# A nanobody meets a PadR domain protein

Our target was the transcription regulator PadR N-terminal domain-containing protein.

Target sequence: MEDKVLRKLFLGFIQIHILHHASEHPIFGLWMLEELKEHGYNISAGTLYPILHSMEADGLLRKEEQNVDGKIRKYYSTTEKGASVLKEARLKAYELFKEIKE

Starting nanobody, numbered sequentially rather than by an antibody scheme: QVQLVESGGGLVQAGDSLRLSCAASGRTSSLYAVAWFRQAPGKEREFVAAIFSKSGFTYYADSVRGRFTISKDNAKNTVNLRMNSLKSEDTAIYYCAASTSPSPTPFFSTGAYDYWGQGTQVTVSS

The predicted pose of the binder on its target:
């Protein structure tokens, strides 16, 4: 139903949101789902969790696990590599907005 | 350079409430996270709660979730720990800790924090 180009752009924007929030505090999947809905993104856990895993595999996020009474709690934080990507993404987003805003 | 000073400790009875404060001074504009740890006699320091400076996001150890509240007072440049429904097992020296950048070490580990206060004693009698 959504345009294919817009879907690809929004998935990219979602990754920038993830890097930003995970640089300010460790995040977990349910919290990130709620945060993205607040920004108007309609994304499922089935889509978001693979993105988090892929970003961790690419070295953009590090996963922290806390074992509490046999339950594993997973948190993600932005790495130094992820922070560099976020910095570059901010610069490009700012230049794009300046160019297309009028 | 950040300096941290805890206050508010004391002797209370089980079920009582107590409020700890951590006053930060120095280069406080660069703070990333502030946390409370505690240490009972003969035990290692254990994580209690953390607050992240920019987002205000908070985390709690399971043993204190629902009873303790960490909060930030930007006007006074303090981080407070309100402790409700205190138990004898909450008896410890409470330490304020801070970092100025994200760490590869988990936020619930002492190694994530570079600056430490001297501690304030909390004693909960049964």
């Amino acid at each position: 139903m959504e345009d294919k180009v817009l879907r690809k752009l929004f998935l990219g924007f979602i990754q920038i949101h993830i890097l930003h929030h995970a640089s300010e505090h460790p995040i977990f999947g349910l919290w990130m789902l709620e945060e993205l809905k607040e920004h108007g993104y309609n994304i499922s856990a089935g889509t978001l969790y693979p993105i988090l895993h892929s970003m961790e595999a690419d070295g953009l996020l590090r996963k922290e696990e806390q074992n509490v009474d046999g339950k594993i709690r997973k948190y993600y934080s932005t790495t130094e590599k992820g922070a560099s990507v976020l910095k570059e993404a901010r610069l490009k987003a700012y230049e794009l907005f300046k160019e297309i805003k009028e | 350079q950040v300096q941290l000073v805890e206050s508010g400790g004391g002797l209370v009875q089980a079920g009582d409430s107590l409020r700890l404060s951590c006053a930060a001074s120095g280069r406080t504009s660069s703070l990333y996270a502030v946390a409370w740890f505690r240490q009972a006699p003969g035990k290692e320091r254990e994580f209690v709660a953390a607050i992240f400076s920019k987002s205000g996001f908070t985390y709690y150890a399971d043993s204190v979730r629902g009873r303790f509240t960490i909060s930030k007072d930007n006007a006074k440049n303090t981080v407070n720990l309100r402790m409700n429904s205190l138990k004898s097992e909450d008896t410890a020296i409470y330490y304020c800790a801070a970092s100025t950048s994200p760490s590869p070490t988990p936020f619930f580990s002492t190694g994530a924090y570079d600056y430490w206060g001297q501690g304030t004693q909390v004693t909960v009698s049964s």

All the structures and binding outcomes here were computed, not measured.

## The target's Glu64 strand and His25 loop

Trial 1 was P106D, in the binder's third binding loop, CDR3, where Pro106 rested against target Glu64. Our model estimated that this mutation greatly diminished binding. No reliable pose emerged, but aspartate beside glutamate plausibly meant charge repulsion.

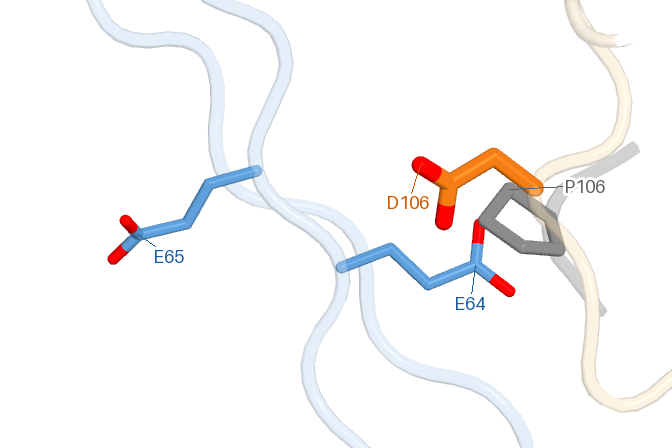
P106D near target Glu64 and Glu65, with the old side chain gray, the new one orange and target residues blue. In every panel, a dashed line is a polar contact in that particular model; only those that persist from model to model count as bonds in the text.

Trial 2 combined S55M/P106S/F108Y. Binder Ser55 had hydrogen-bonded to target His25, while Pro106 and Phe108 lay against target Glu64 and Gln66, respectively. Introducing these mutations was predicted to lower binding sharply. The model could not place the binder confidently, and no single mutation could be blamed.

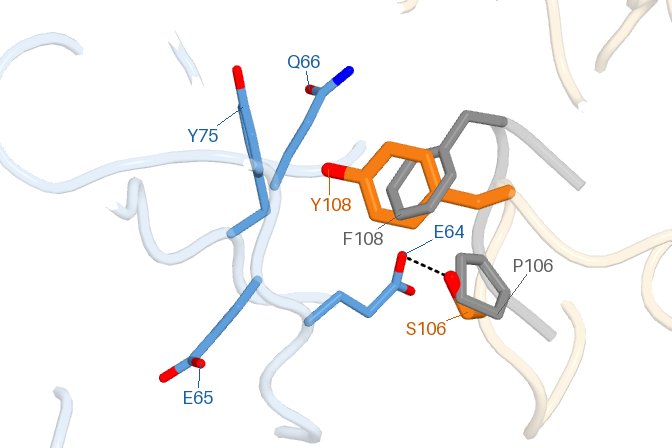
F108Y and P106S beside target Glu64, Gln66 and Tyr75.

Trial 3 took us to CDR1 with Y32R, replacing a tyrosine that leaned on target Glu24. The computed outcome was a loss of binding. You might have expected arginine to suit an acidic neighbor, but there was no dependable pose to explain the result.

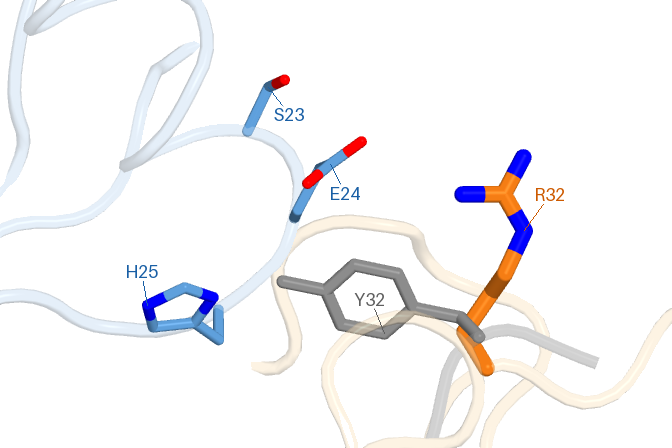
Y32R beside target Ser23, Glu24 and His25.

Trial 4, P102L, replaced a CDR3 proline that grazed target Ser23. The change was neutral for predicted binding. Leucine only brushed target Thr78, probably too lightly to matter, although binder Tyr32 gained a hydrogen bond to the target's Ser23 backbone.

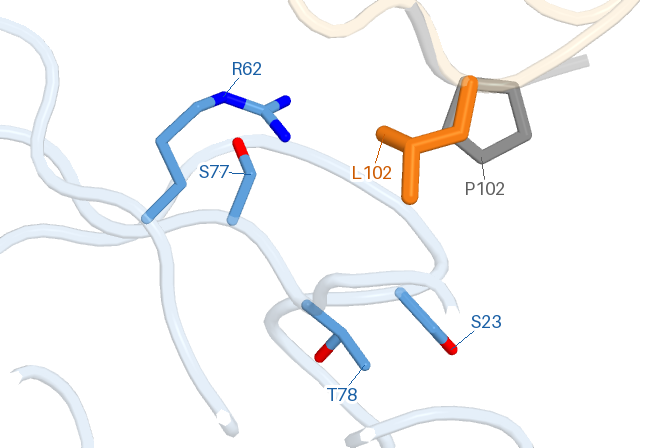
P102L near target Ser23, Arg62 and Thr78.

Trial 5, F107Y, added a hydroxyl to a CDR3 ring seated against target Pro26 and Tyr75. So modified, the binder was expected to bind far less readily. Its pose was uncertain, but perhaps this largely nonpolar patch offered the hydroxyl neither room nor a partner.

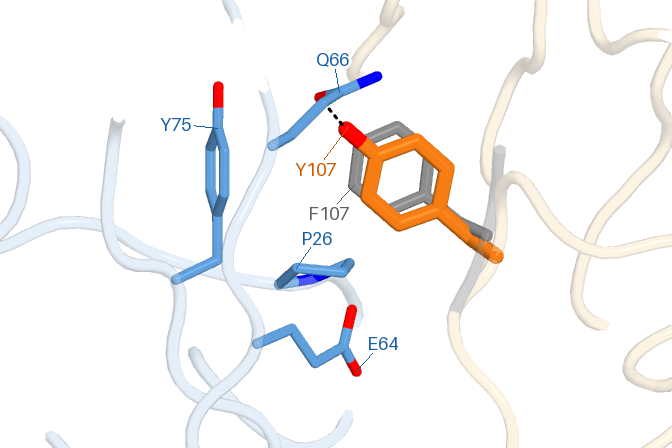
F107Y beside target Pro26 and Tyr75.

Trial 6, S55H, replaced the CDR2 serine that hydrogen-bonded to target His25. With histidine introduced, modelled affinity fell. We had no trustworthy pose, though a bulkier side chain may have crowded that contact. The starting design remained the running best.

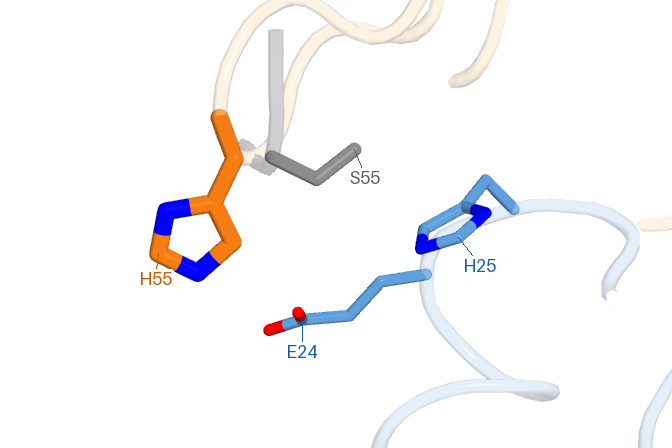
S55H beside target Glu24 and His25.

## Around the target's Arg62, Gln66 and Ser23

Trial 7 was P104R, at a CDR3 proline that only skimmed target Arg62. Our model estimated that it boosted binding, making this the running best. The new arginine lay against Arg62, and binder Phe108 picked up target Tyr75. Arginines can stack despite their like charges, but releasing the proline may instead have let the loop settle. The contacts left the cause open.

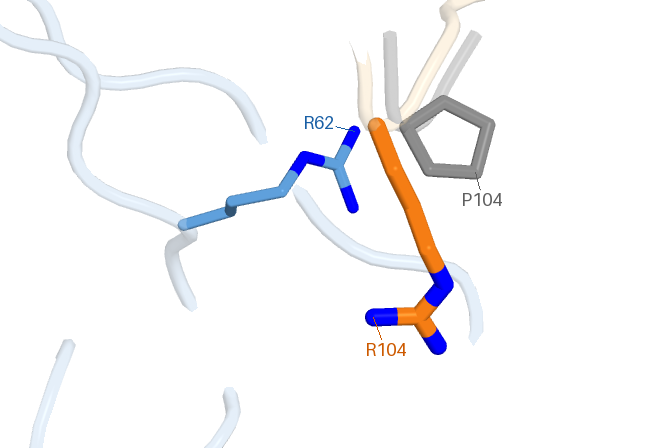
P104R beside target Arg62.

Trial 8, F108W, enlarged the binder ring lying on target Gln66 and Tyr75. Introducing tryptophan was predicted to leave binding about the same, so it was not kept. It retained those partners and reached target Glu64 and Glu65 too. Apparently there was room, but wider contact alone bought little.

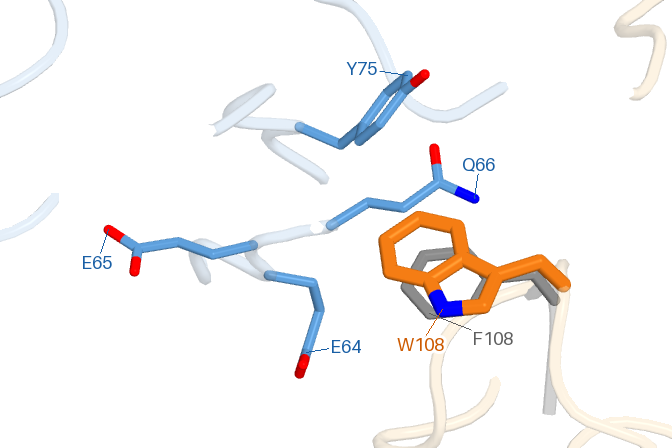
F108W beside target Glu64, Glu65, Gln66 and Tyr75.

Trial 9 repeated Y32R, now on a design whose tyrosine only brushed target Ser23 through Pro26. The predicted outcome was a loss of binding. Arginine hydrogen-bonded to the target's Ser23 backbone, binder Lys54 formed a salt bridge with target Glu24, and binder Ser55 met target His25. However, binder Tyr59 and Arg104 lost their packing against target Phe28 and Arg62, respectively. Perhaps the new polar contacts did not repay the cost of shedding water.

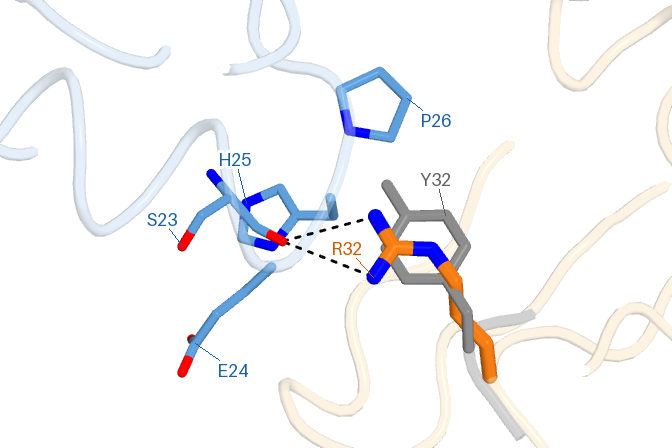
Y32R near target Ser23, Glu24, His25 and Pro26.

Trial 10, Y32D/P106L/F108Y, changed that same tyrosine, the proline on target Glu64, and the ring on target Gln66 and Tyr75. The combination hurt modelled binding, and the binder sat differently. Its Asp32 had no lasting contact, Leu106 met target Ser23, Thr78 and Ala83, and Tyr108 hydrogen-bonded to the Thr78 backbone. These contacts seemed a poor trade for the original fit.

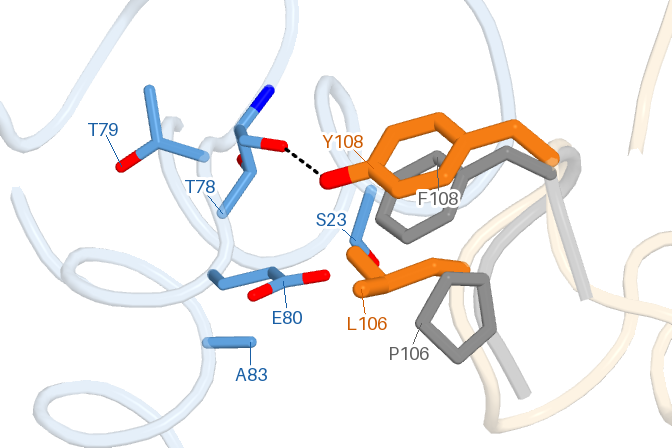
F108Y and P106L near target Ser23, Thr78 and Ala83, with the old binder laid onto the new pose.

## CDR2 and its neighbors

Trial 11 was F57H/T105Y/F108N. Binder Phe57 had covered target His25 and Trp31, Thr105 had grazed target Glu64, and Phe108 had rested on target Gln66 and Tyr75. Carrying these mutations, the binder was predicted to bind far less readily. No convincing pose emerged; making two hydrophobic contact residues polar was a plausible cause.

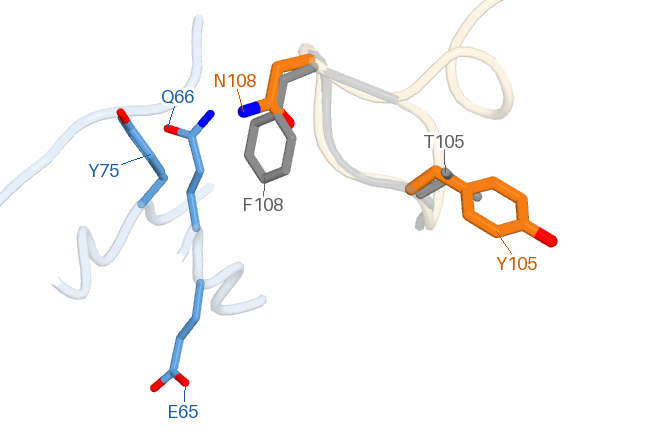
F108N and T105Y near target Glu65, Gln66 and Tyr75, with the variant laid onto the earlier pose.

Trial 12, F57M, changed only the ring on target His25 and Trp31. With methionine introduced, computed affinity rose, and F57M joined P104R in the running best. Methionine kept both partners, while binder Arg104 stopped packing against target Arg62. The contacts did not explain the gain, though a flexible nonpolar chain may have fitted the target's rings better.

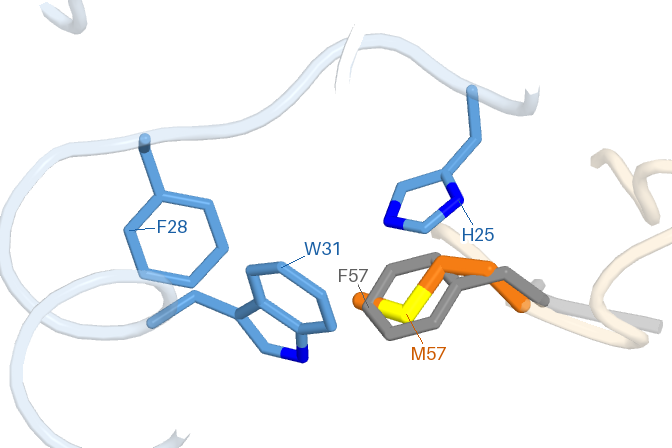
F57M beside target His25, Phe28 and Trp31.

Trial 13 was Y59F/R104H/F107W. Binder Tyr59 had hydrogen-bonded to the target's Pro26 backbone and nestled against Pro26, Phe28 and Tyr75. Binder Arg104 sat near target Arg62, and Phe107 on target Pro26 and Tyr75. Our model estimated that the combination greatly diminished binding.

Both Phe59 and Trp107 still touched target Pro26 and Tyr75, but the hydrogen bond and the Phe28 contact were gone, as was the salt bridge from binder Asp62 to target Arg73. A hydrogen bond from His104 to target Glu80 and a salt bridge from Lys54 to target Glu24 apparently could not compensate.

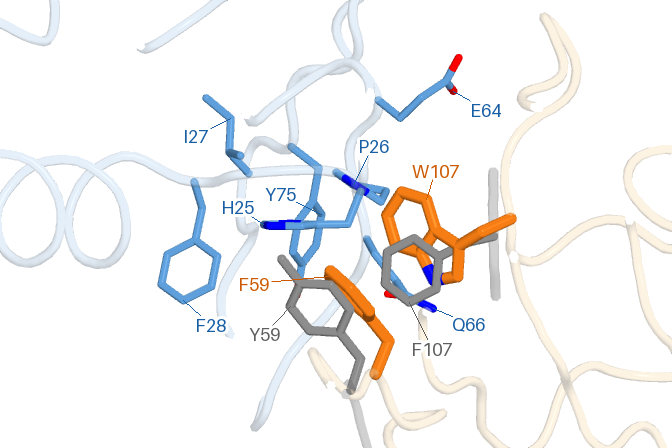
Y59F and F107W beside target Pro26, Phe28 and Tyr75.

Trial 14, P102A, replaced a binder proline that now had no persistent target contact. The change was neutral for predicted binding and was set aside. Alanine found no steady partner either, suggesting a tolerant position.

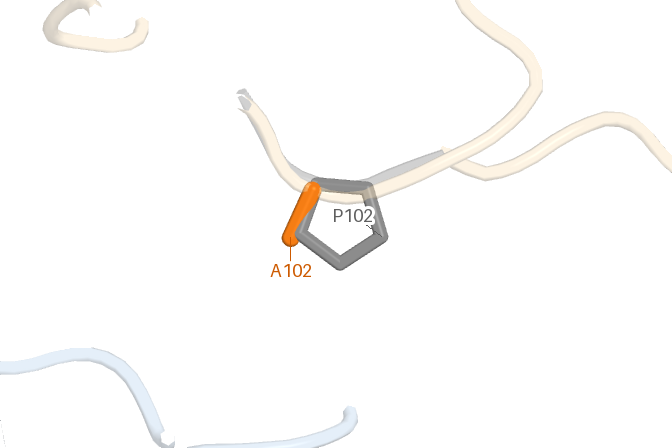
P102A, with no target residue close enough to draw.

Trial 15 was Y32S/K54P/S103V. Binder Tyr32 and Lys54 had leaned on target Glu24, while Ser103 made a backbone hydrogen bond with target Arg62. The computed outcome was a large loss of binding. Without a reliable pose, we could only suspect lost packing or a distorted loop.

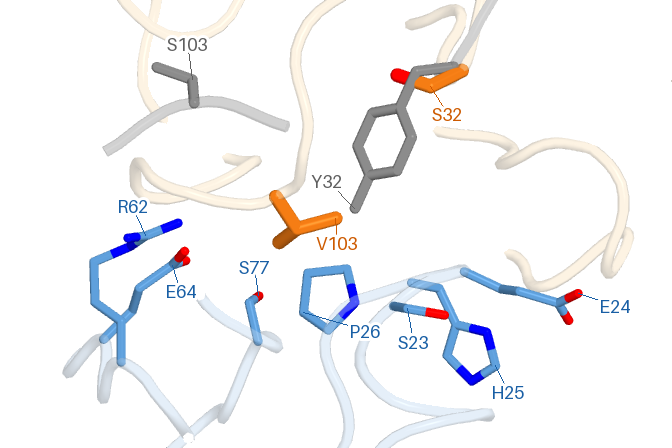
S103V and Y32S near target Glu24 and Arg62, with the variant laid onto the earlier pose.

Trial 16 was M57I/Y59I/F108V. Binder Met57 had touched target His25 and Trp31; Tyr59, target Pro26, Phe28 and Tyr75; and Phe108, target Gln66 and Tyr75. The change badly hurt predicted binding, and the pose was unresolved. These shorter, branched side chains were still hydrophobic, so reach, shape or the tyrosine's hydrogen bond probably mattered.

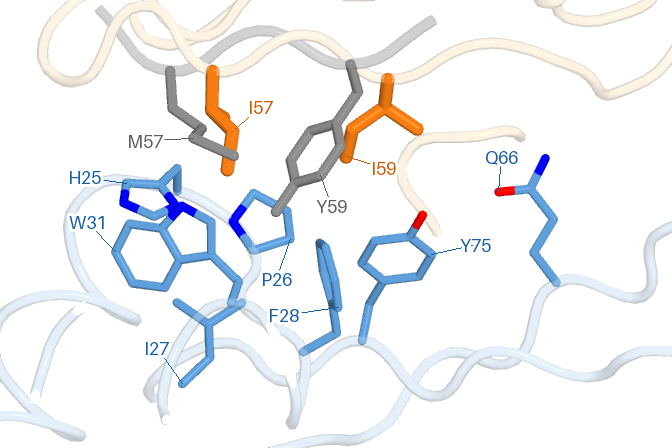
Y59I and M57I near target His25, Pro26, Trp31 and Tyr75.

## Along CDR3

Trial 17, R104E, reversed the binder's charge next to target Arg62. With that swap, the binder was expected to bind less readily. Glutamate did lie against Arg62, but formed no salt bridge. Simple charge matching would have misled us, and the contacts offered no clear explanation.

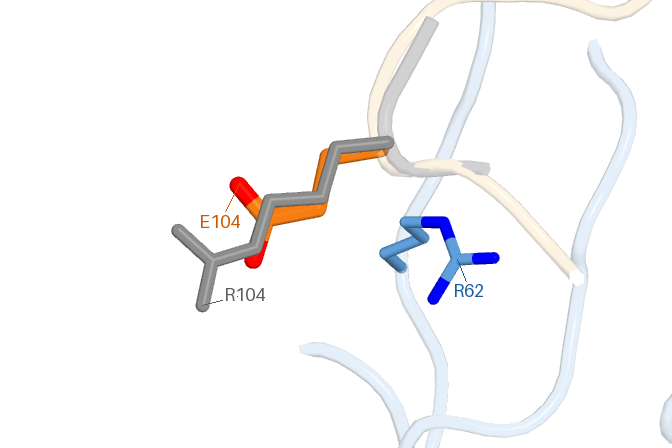
R104E beside target Arg62.

Trial 18 combined P102A/T105A/F108W. Binder Pro102 had no steady partner, Thr105 brushed target Glu64, and Phe108 lay on target Gln66 and Tyr75. With these mutations introduced, predicted affinity rose, and all three entered the running best.

Trp108 spread across target Glu64, Glu65, Gln66 and Tyr75, Ala102 grazed target Arg62, and Ala105 made no lasting contact. P102A alone had been neutral, as had F108W on an earlier design, and T105A was never tried alone. The gain could therefore have come from T105A or from the mutations acting together.

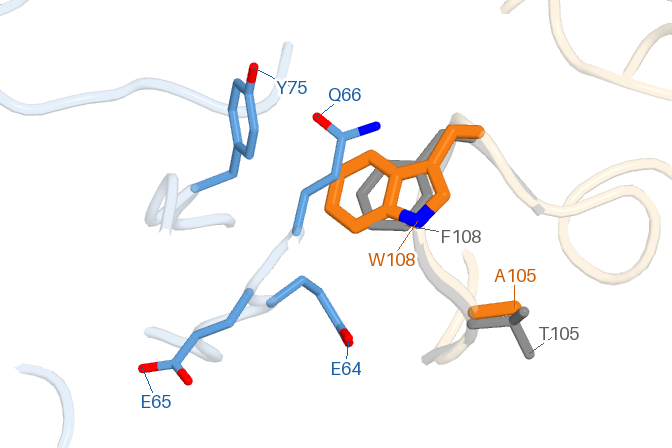
F108W and T105A near target Glu64, Glu65, Gln66 and Tyr75.

Trial 19, T100A/S101V/A112G, changed CDR3 residues with no stable hold on the target. Our model estimated that binding was essentially unchanged, so the running best stood. Binder Ser55 regained its hydrogen bond to target His25, but the new residues remained unengaged, probably explaining the indifference.

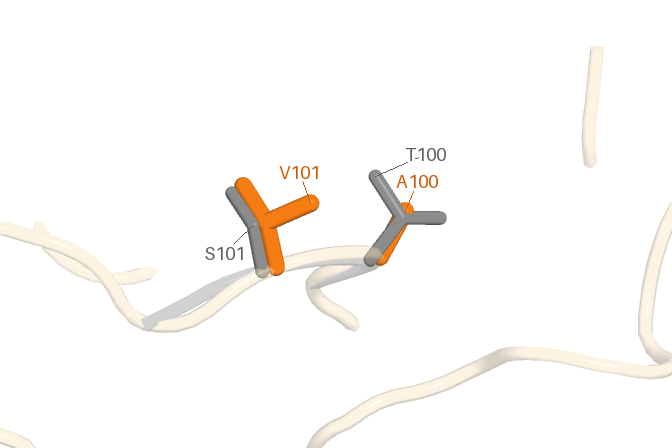
T100A and S101V, with no target residue close enough to draw.

## The whole interface

The overall best came from trial 18 and carried F57M/P102A/P104R/T105A/F108W. It was predicted to bind far better than the start, with moderate confidence in the modelled interface.

Final sequence: QVQLVESGGGLVQAGDSLRLSCAASGRTSSLYAVAWFRQAPGKEREFVAAIFSKSGMTYYADSVRGRFTISKDNAKNTVNLRMNSLKSEDTAIYYCAASTSASRAPFWSTGAYDYWGQGTQVTVSS

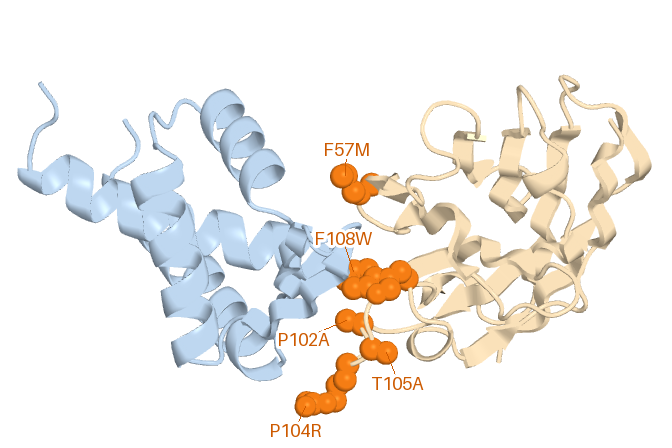
The final complex, with the target pale blue, the binder pale orange and side chains that differ from the start as orange spheres.

So what did this target want? The predictions favored well-fitted nonpolar contacts: binder Met57 on target His25 and Trp31, and binder Tyr59 and Phe107 on target Pro26 and Tyr75. Position 107 strongly preferred phenylalanine to tyrosine. The Tyr59 hydroxyl, by contrast, had a backbone partner, though its value was never isolated. Along the target's Glu64 to Gln66 strand, the predictions favored binder Pro106 and a large ring at 108, either phenylalanine or tryptophan.

Around that center, they preferred binder Arg104 to proline or glutamate, and tolerated changes at 100, 101, 102 and 112. The best design also kept binder Phe52 on target His25 and Pro26, Lys54 on target Glu24, Ser103 hydrogen-bonded to target Arg62, and Asp62 paired with target Arg73, none tested individually.

The predictions argued against aspartate at binder position 106, arginine at 32, histidine at 55, and replacing several established contact residues at once. They favored preserving the fit around the target's rings over choosing a side chain for its opposite charge alone.